The target is UPF0235 protein C0612_04695 from Thermodesulfobacteriota.

Target sequence: MKCIACLQDNTLALNVYVQPRASKNRVAGMHGNAIKICVTAPPVENSANEAVIHFIAKLLGVSKSSVSIKSGTQARNKKLIICNLALKEAQEALTRAL

Starting antibody Fv, numbered sequentially along each chain: VH: EVQLVESGGGLVQPGGSLRLSCAASEFTISDYGMSWVRQAPGKGLEWVSVIYAGGDTFYADSVKGRFTISRDSSKNTLYLQMNSLRAEDTAVYYCARLPGYTPLAYWGQGTLVTVSS VL: DIQMTQPPSPLFASVGDRVTITCRASQSINEFLAWYQQKPGKAPKLLIYKADSLESGVPSRFSGSGSETEFTLTISSLQPDDFATYYCQQVEDDLHTFGQGTKVEIK

In silico complex, binder last:
């Protein structure tokens, strides 16, 4: 699965493409090498970023403290860091979401 | 094959304490979120507590301040420490692996806790 | 807390009936809803995750639908093995509340 890679034990990098101002929060498939996430939040500041963090945490079954944005805070293409999750568990969760 | 086995249930007086254990096999317990769910006799399911893989914990209001969820990675075991027990805590207690898009597909068989004079 | 409401038990039905069980959330839970089946003396069994996705090994007569606040579990043609209690559970927040359950009994 091209959107996610292991950085080190139980620490993962996840590529996300965010579409803000959607009618509902959902997974919308793949966008290149990123998982496409629709969020209802507007595309600025902490609003969309917090919505993405919350949604990804729930999708992966981890707490919000395990999810952070490494790059792309002001962009639709974001790279997230996921702590405290094994790669195979994350791949299973992403497969179930797609 | 993933298996979860609860133990430590029994009869206890109101105000007493009890510690439940949930031994996990075929997976490393600290890599996953884990939950306790209880069911009073003849009643429905009640979510009790969760511990996420990173160690964050949450509790139902009915048990907050009295129950503590924890785990011991060296024994691959989840715990529920129950203090200040009340008659209303009488239930079968299940451990289960965390919901989400990876929902509670793995449940133990439960352990009975009876709080009675 | 997010409260989950199911119809009162029991729901009486006959083999072959189309059975519909509803679950309402007190606020939007997006699609973070699971359905479970439980028979007496047994642990619950997962049927549906993500509101509408069938768990592996679950018969295709079970289906789920809905989003936001209104959710439905449907059994298209009730079989003898389907007389049981059904629970919904939300996992949108960190307080993973269940509905009170709906028992399907023989008519």
């Amino acid at each position: 699965m091209k959107c996610i890679a292991c950085l080190q034990d139980n620490t993962l990098a996840l590529n996300v493409y965010v579409q803000p101002r959607a009618s509902k929060n959902r997974v919308a498939g793949m966008h290149g090498n990123a998982i496409k996430i629709c969020v209802t939040a507007p595309p600025v500041e902490n609003s969309a970023n917090e919505a993405v963090i919350h949604f990804i945490a729930k999708l992966l079954g981890v707490s919000k403290s395990s999810v952070s944005i490494k790059s792309g805070t002001q962009a639709r293409n974001k790279k997230l860091i996921i702590c405290n999750l094994a790669l195979k568990e994350a791949q299973e969760a992403l497969t179930r979401a797609l | 094959e993933v298996q979860l086995v609860e133990s430590g249930g029994g009869l206890v007086q109101p105000g007493g304490s009890l510690r439940l254990s949930c031994a996990a096999s075929e997976f490393t317990i600290s890599d996953y979120g884990m939950s306790w769910v209880r069911q009073a006799p003849g009643k429905g399911l009640e979510w009790v507590s969760v511990i996420y893989a990173g160690g964050d914990t949450f509790y139902a209001d009915s048990v907050k301040g009295r129950f503590t969820i924890s785990r011991d990675s060296s024994k691959n075991t989840l715990y529920l420490q129950m203090n200040s027990l009340r008659a209303e805590d009488t239930a079968v207690y299940y451990c289960a692996r965390l919901p989400g898009y990876t929902p509670l597909a793995y449940w133990g068989q439960g352990t009975l806790v009876t709080v009675s004079s | 807390d997010i409260q989950m409401t199911q119809p009162p038990s029991p729901l009486f039905a006959s083999v072959g009936d189309r059975v519909t069980i509803t679950c309402r959330a007190s606020q939007s839970i997006n699609e973070f809803l699971a359905w479970y089946q439980q028979k007496p003396g047994k642990a619950p069994k997962l049927l549906i995750y993500k509101a509408d996705s069938l768990e592996s090994g679950v018969p295709s007569r079970f289906s789920g639908s809905g989003s936001e606040t209104e959710f439905t579990l449907t059994i298209s043609s009730l079989q003898p093995d389907d007389f049981a209690t059904y629970y919904c559970q939300q996992v949108e927040d960190d307080l993973h509340t269940f509905g009170q359950g709906t028992k399907v009994e023989i008519k």

All structures and binding outcomes here are computer predictions, not measurements.

## Round 1: Histidine and phenylalanine

Problem: How does heavy-chain Gly54His + Tyr101Phe compare with the starting design?

Solution: It comes out far behind in the prediction and is dropped. Gly54 only grazes target Asn84, while Tyr101 rests against target Leu59 and Ala97. The variant has no reliable pose, and either the added ring or the missing hydroxyl could be responsible.

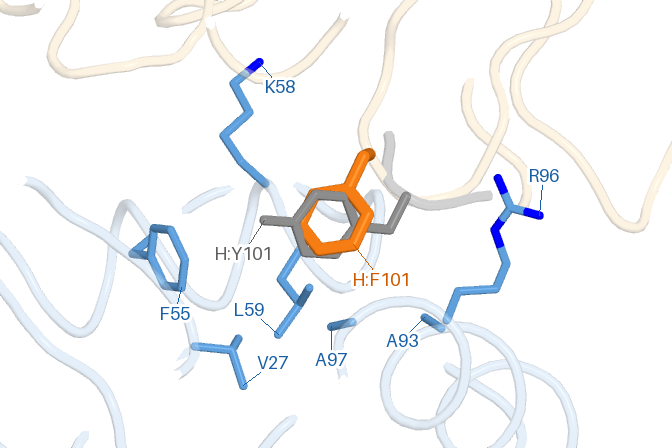
Heavy-chain Tyr101Phe near target Leu59 and Ala97, with the old side chain gray, the new one orange and target residues blue. Here and below, any dashes link polar atoms that lie close in one sampled model; the discussion ignores those that don't recur across predictions.

## Round 2: An amide in CDR-H2

Problem: What does heavy-chain Gly54Asn do?

Solution: The variant comes out ahead in the prediction and becomes the working design. Where glycine barely reaches target Asn84, asparagine packs against it and hydrogen-bonds to target Ser65 and Ser66. A short amide that both donates and accepts hydrogen bonds seems well suited to this polar patch.

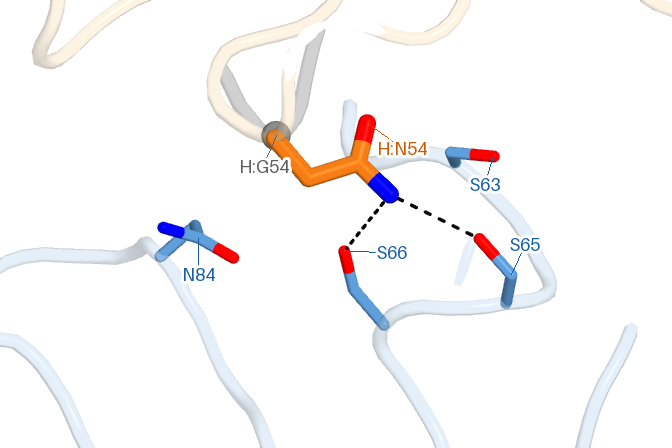
Heavy-chain Gly54Asn with target Ser63, Ser65, Ser66 and Asn84.

## Round 3: A ring beside the serines

Problem: Can heavy-chain Asp56His serve at the same patch?

Solution: The prediction puts it far behind the working design, so Asp56 stays. The aspartate hydrogen-bonds to target Ser63 and Ser65, whereas histidine yields no dependable pose. A bulkier, mostly neutral ring probably cannot reproduce the carboxylate's bonds.

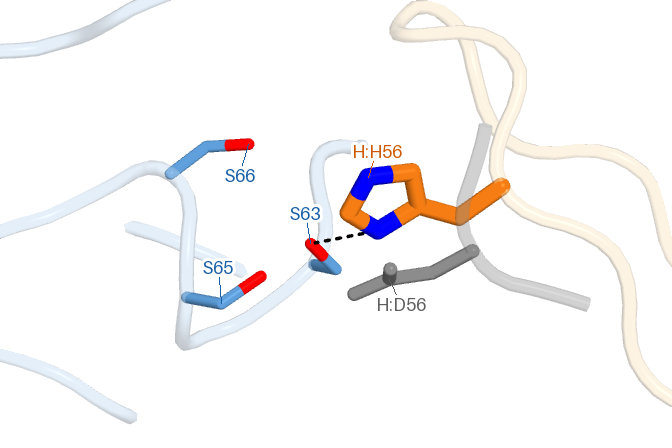
Heavy-chain Asp56His with target Ser63, Ser65 and Ser66.

## Round 4: Larger light-chain residues

Problem: How does light-chain Phe32Trp + Asp94Glu fare?

Solution: The pair comes out behind in the prediction and is set aside. Tryptophan keeps phenylalanine's packing on target Phe55 and Lys58 and adds Leu59. Glutamate preserves the salt bridge to target Lys58, which also gains a bond to the backbone of light-chain Val91.

However, heavy-chain Tyr52 loses its hydrogen bond to that lysine, and heavy-chain Tyr101 loses its packing on target Leu59 and Ala97. The extra bulk may unsettle neighboring contacts, though neither substitution can be singled out.

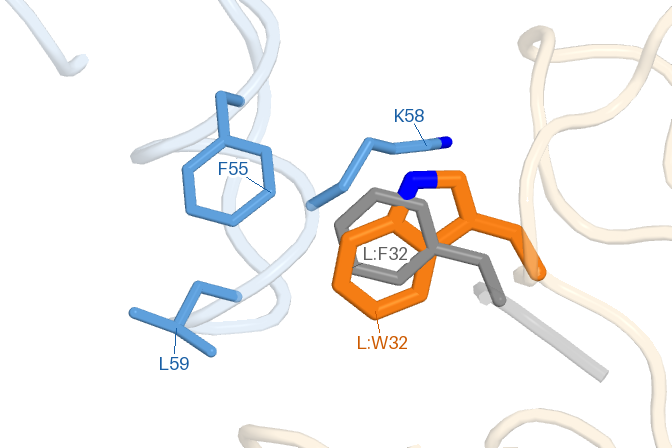
Light-chain Phe32Trp with target Phe55, Lys58 and Leu59.

## Round 5: Aromatic to amide

Problem: What follows from heavy-chain Tyr52Gln?

Solution: Predicted binding falls far behind, and tyrosine is retained. It hydrogen-bonds to target Lys58 and lies across Gly61, Val62 and Ser63. The glutamine variant has no trustworthy pose, plausibly because an amide cannot replace the ring's broad packing surface.

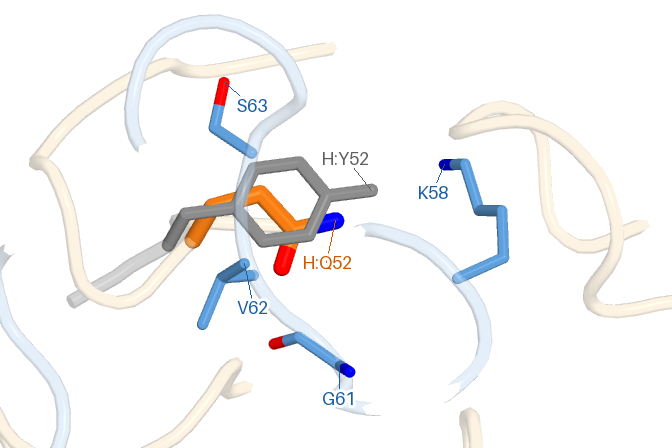
Heavy-chain Tyr52Gln, laid onto the earlier pose, with target Lys58, Gly61, Val62 and Ser63.

## Round 6: Amide length

Problem: What difference does heavy-chain Asn54Gln make?

Solution: It lands far behind in the prediction, so asparagine remains. Asn54 bonds to target Ser65 and Ser66, but with glutamine the complex cannot be placed with confidence. The amide is the same, which suggests that one extra methylene carries it past its partners or crowds the site.

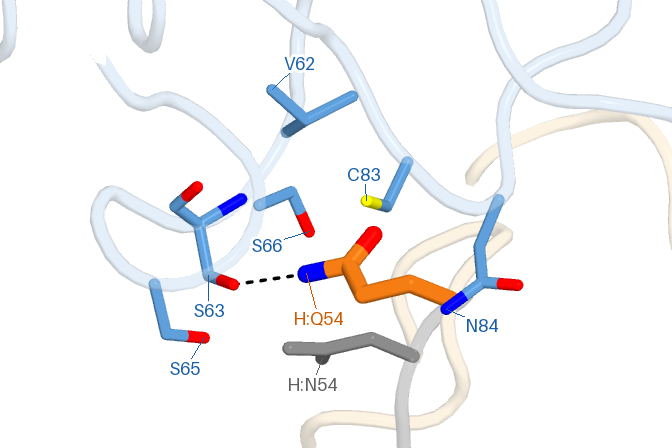
Heavy-chain Asn54Gln with target Ser63, Ser65, Ser66 and Asn84.

## Round 7: A charge in CDR-H3

Problem: Where does heavy-chain Leu98Arg leave the design?

Solution: It comes out ahead in the prediction, and Arg98 joins the working design. Leucine packs on target Gly61, while arginine only brushes it. Heavy-chain Tyr101 also loses its packing on target Leu59 and Ala97. These contacts do not explain the gain.

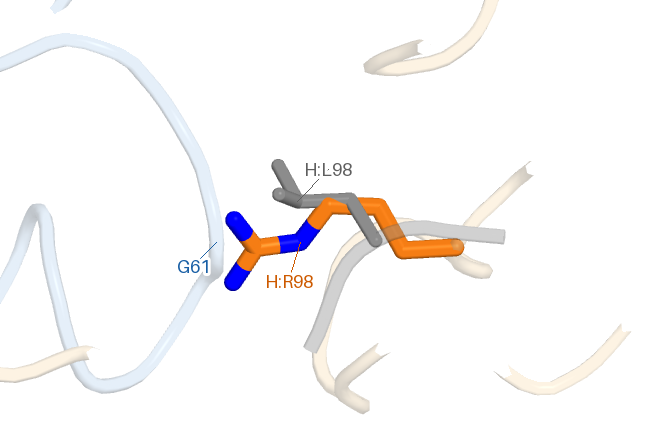
Heavy-chain Leu98Arg with target Gly61.

## Round 8: Acid length in CDR-L3

Problem: Does light-chain Glu92Asp change anything?

Solution: The two designs come out about level in the prediction, and Glu92 is kept. Both acids hydrogen-bond to target His54 through backbone and side chain. Aspartate gives up the packing against that histidine, which apparently matters little while the bonds survive.

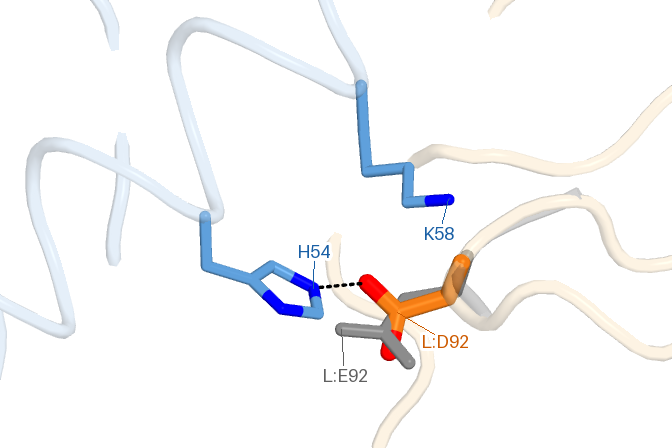
Light-chain Glu92Asp with target His54 and Lys58.

## Round 9: An amide in CDR-L2

Problem: What is the effect of light-chain Lys50Asn?

Solution: This variant trails far behind in the prediction and is discarded. Lys50 only lightly touches target Leu59, Arg96 and Ala97, and asparagine makes no consistent contact. The drop is larger than those contacts suggest. Lysine's reach or charge may matter, since in the starting design it hydrogen-bonds to the backbone of target Arg96 and Ala97.

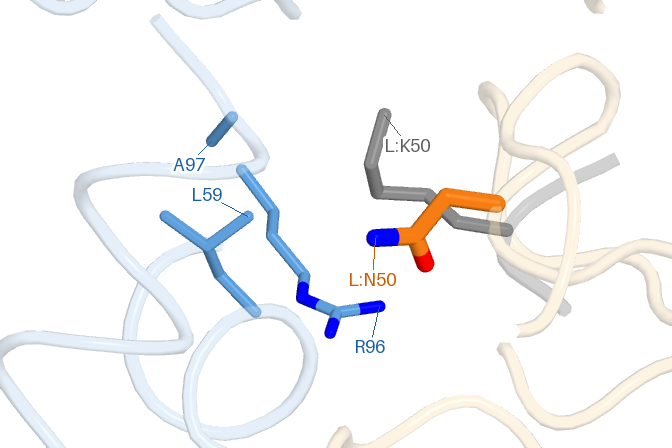
Light-chain Lys50Asn with target Leu59, Arg96 and Ala97.

## Round 10: Tyrosine and arginine

Problem: How does heavy-chain Ala53Tyr + Tyr101Arg perform?

Solution: Far behind is where the prediction places it, and neither substitution is kept. In the working design, Ala53 skims target Asn84, and Tyr101 packs on target Glu92, Ala93 and Arg96. No reliable pose emerges for the pair. A ring at 53 might crowd the target, or Arg101 might repel target Arg96, but the effects cannot be separated.

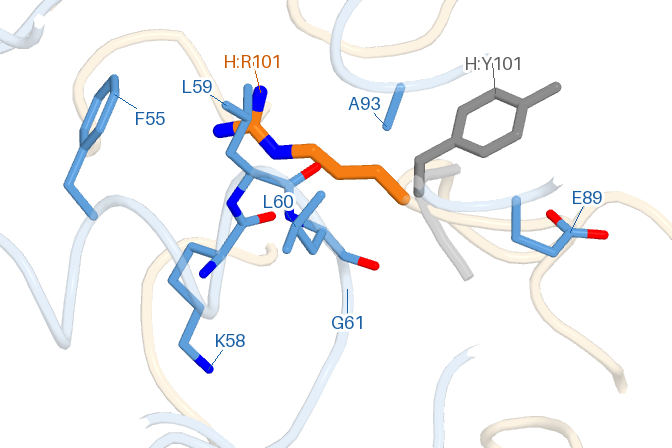
Heavy-chain Tyr101Arg, laid onto the earlier pose, with target residues including Leu59, Glu89 and Ala93.

## Round 11: A branched residue in CDR-L2

Problem: What happens with light-chain Lys50Val?

Solution: It comes out far behind in the prediction, leaving Lys50 in place. Lysine's light contacts with target Leu59, Arg96 and Ala97 give way to an uncertain pose. Valine and asparagine differ in polarity, but both are short and uncharged, again pointing to length or positive charge.

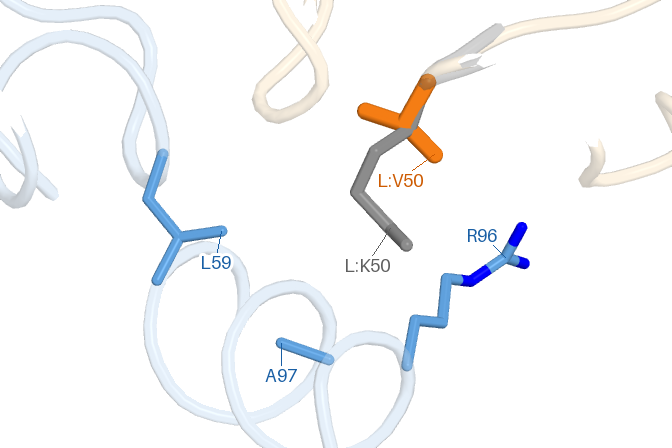
Light-chain Lys50Val, laid onto the earlier pose, with target Leu59, Arg96 and Ala97.

## Round 12: Glutamine and leucine

Problem: What comes of heavy-chain Ala53Gln + Tyr101Leu?

Solution: The pair moves ahead in the prediction, and both enter the working design. Gln53 packs on target Asn84, which alanine hardly reaches. Leu101 packs on target Leu59, Arg96 and Ala97, in place of tyrosine's contacts with target Glu92, Ala93 and Arg96.

Heavy-chain Tyr52 gains packing on target Gly61, light-chain Lys50 packs on target Ala97, and light-chain Glu55 forms a salt bridge with target Arg96. Meanwhile, light-chain Phe32 loses target Leu59, and light-chain Tyr49 loses a hydrogen bond to target Arg96. Leucine may fit this largely nonpolar patch better, but the credit belongs to the pair.

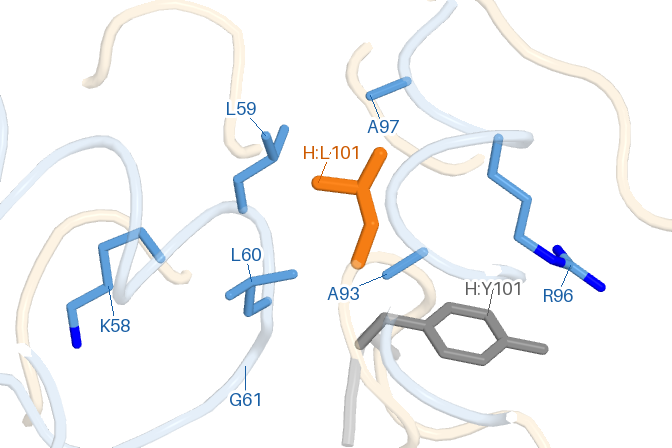
Heavy-chain Tyr101Leu with target residues including Leu59, Ala93, Arg96 and Ala97.

## Round 13: A substitution in each chain

Problem: How does heavy-chain Asn54Thr + light-chain Tyr49Trp compare?

Solution: The prediction leaves it far behind, and the working design stands. Asn54 bonds to target Ser65 and Ser66, and Tyr49 packs on target Arg96, but the variant has no dependable pose. Threonine may miss the serines, tryptophan may be too bulky, or both.

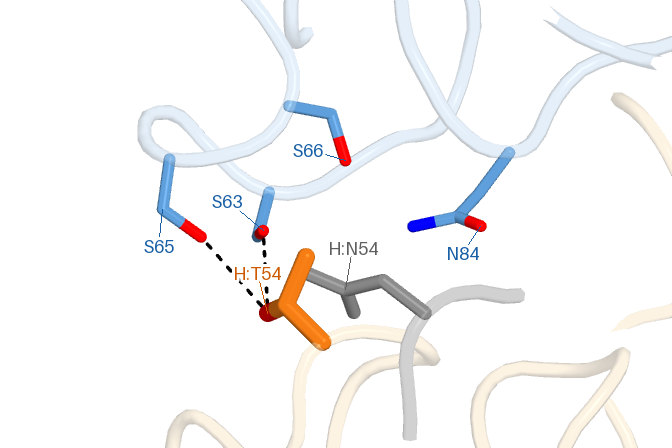
Heavy-chain Asn54Thr with target Ser63, Ser65, Ser66 and Asn84.

## Round 14: Acid to amide

Problem: What does light-chain Asp94Asn do?

Solution: It comes out far behind in the prediction, so Asp94 stays. Aspartate forms a salt bridge with target Lys58, while the asparagine variant cannot be placed reliably. The two are nearly the same shape, so the negative charge is probably what counts.

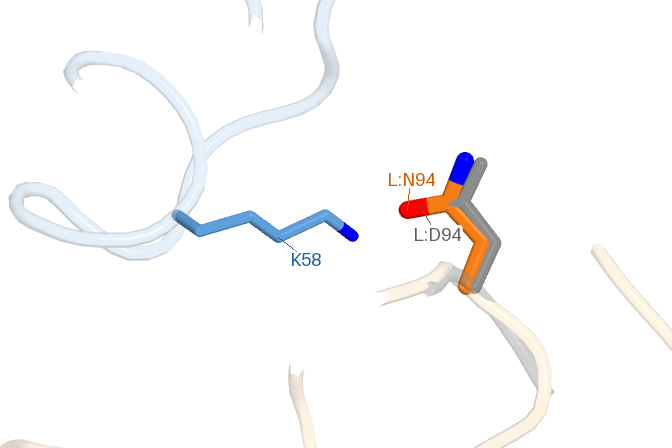
Light-chain Asp94Asn, laid onto the earlier pose, with target Lys58.

## Round 15: Amide to acid

Problem: What is the result of heavy-chain Asn54Asp?

Solution: The variant ends up far behind in the prediction and is not kept. Aspartate still packs on target Asn84, but bonds to Ser63 and Ser65 instead of Ser65 and Ser66. Heavy-chain Asp56 loses its own bond to target Ser63. The neighboring acids may repel each other and compete for the same hydroxyls.

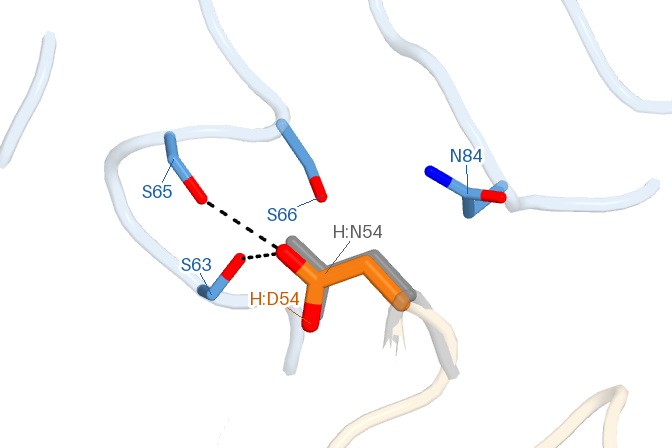
Heavy-chain Asn54Asp with target Ser63, Ser65, Ser66 and Asn84.

## The resulting design

The best design overall carries heavy-chain Ala53Gln + Gly54Asn + Leu98Arg + Tyr101Leu, with the light chain unchanged. It comes out far ahead of the start in the prediction, and its interface is modelled with confidence.

Final sequence: VH: EVQLVESGGGLVQPGGSLRLSCAASEFTISDYGMSWVRQAPGKGLEWVSVIYQNGDTFYADSVKGRFTISRDSSKNTLYLQMNSLRAEDTAVYYCARRPGLTPLAYWGQGTLVTVSS VL: DIQMTQPPSPLFASVGDRVTITCRASQSINEFLAWYQQKPGKAPKLLIYKADSLESGVPSRFSGSGSETEFTLTISSLQPDDFATYYCQQVEDDLHTFGQGTKVEIK

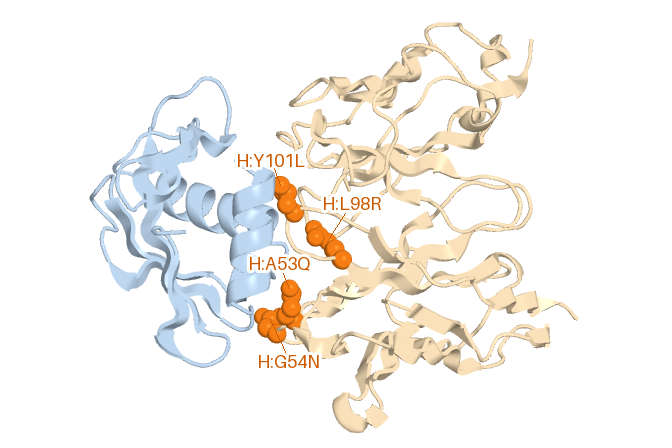
The final complex, with the target pale blue, the binder pale orange and the side chains that differ from the start as orange spheres.

## What this target wants

At target Ser63, Ser65 and Ser66, the predictions favor a short neutral amide at heavy-chain 54 beside an aspartate at 56. At target Lys58, they favor heavy-chain Tyr52, which also covers the adjacent loop, and a negative charge at light-chain 94, with light-chain Phe32 packing alongside. Target His54 accepts either acid at light-chain 92.

Around target Leu59, Arg96 and Ala97, the predictions favor the long, positive light-chain Lys50 and the nonpolar heavy-chain Leu101, the latter tested only together with heavy-chain Gln53. Light-chain Tyr49 and Glu55 supply packing and a salt bridge to target Arg96. Heavy-chain Arg98 is also favored, for reasons the contacts leave open.

The predictions argue against lengthening or charging heavy-chain Asn54, putting histidine at heavy-chain 56, removing the ring at heavy-chain 52, neutralizing light-chain Asp94, or replacing light-chain Lys50 with a short, uncharged residue.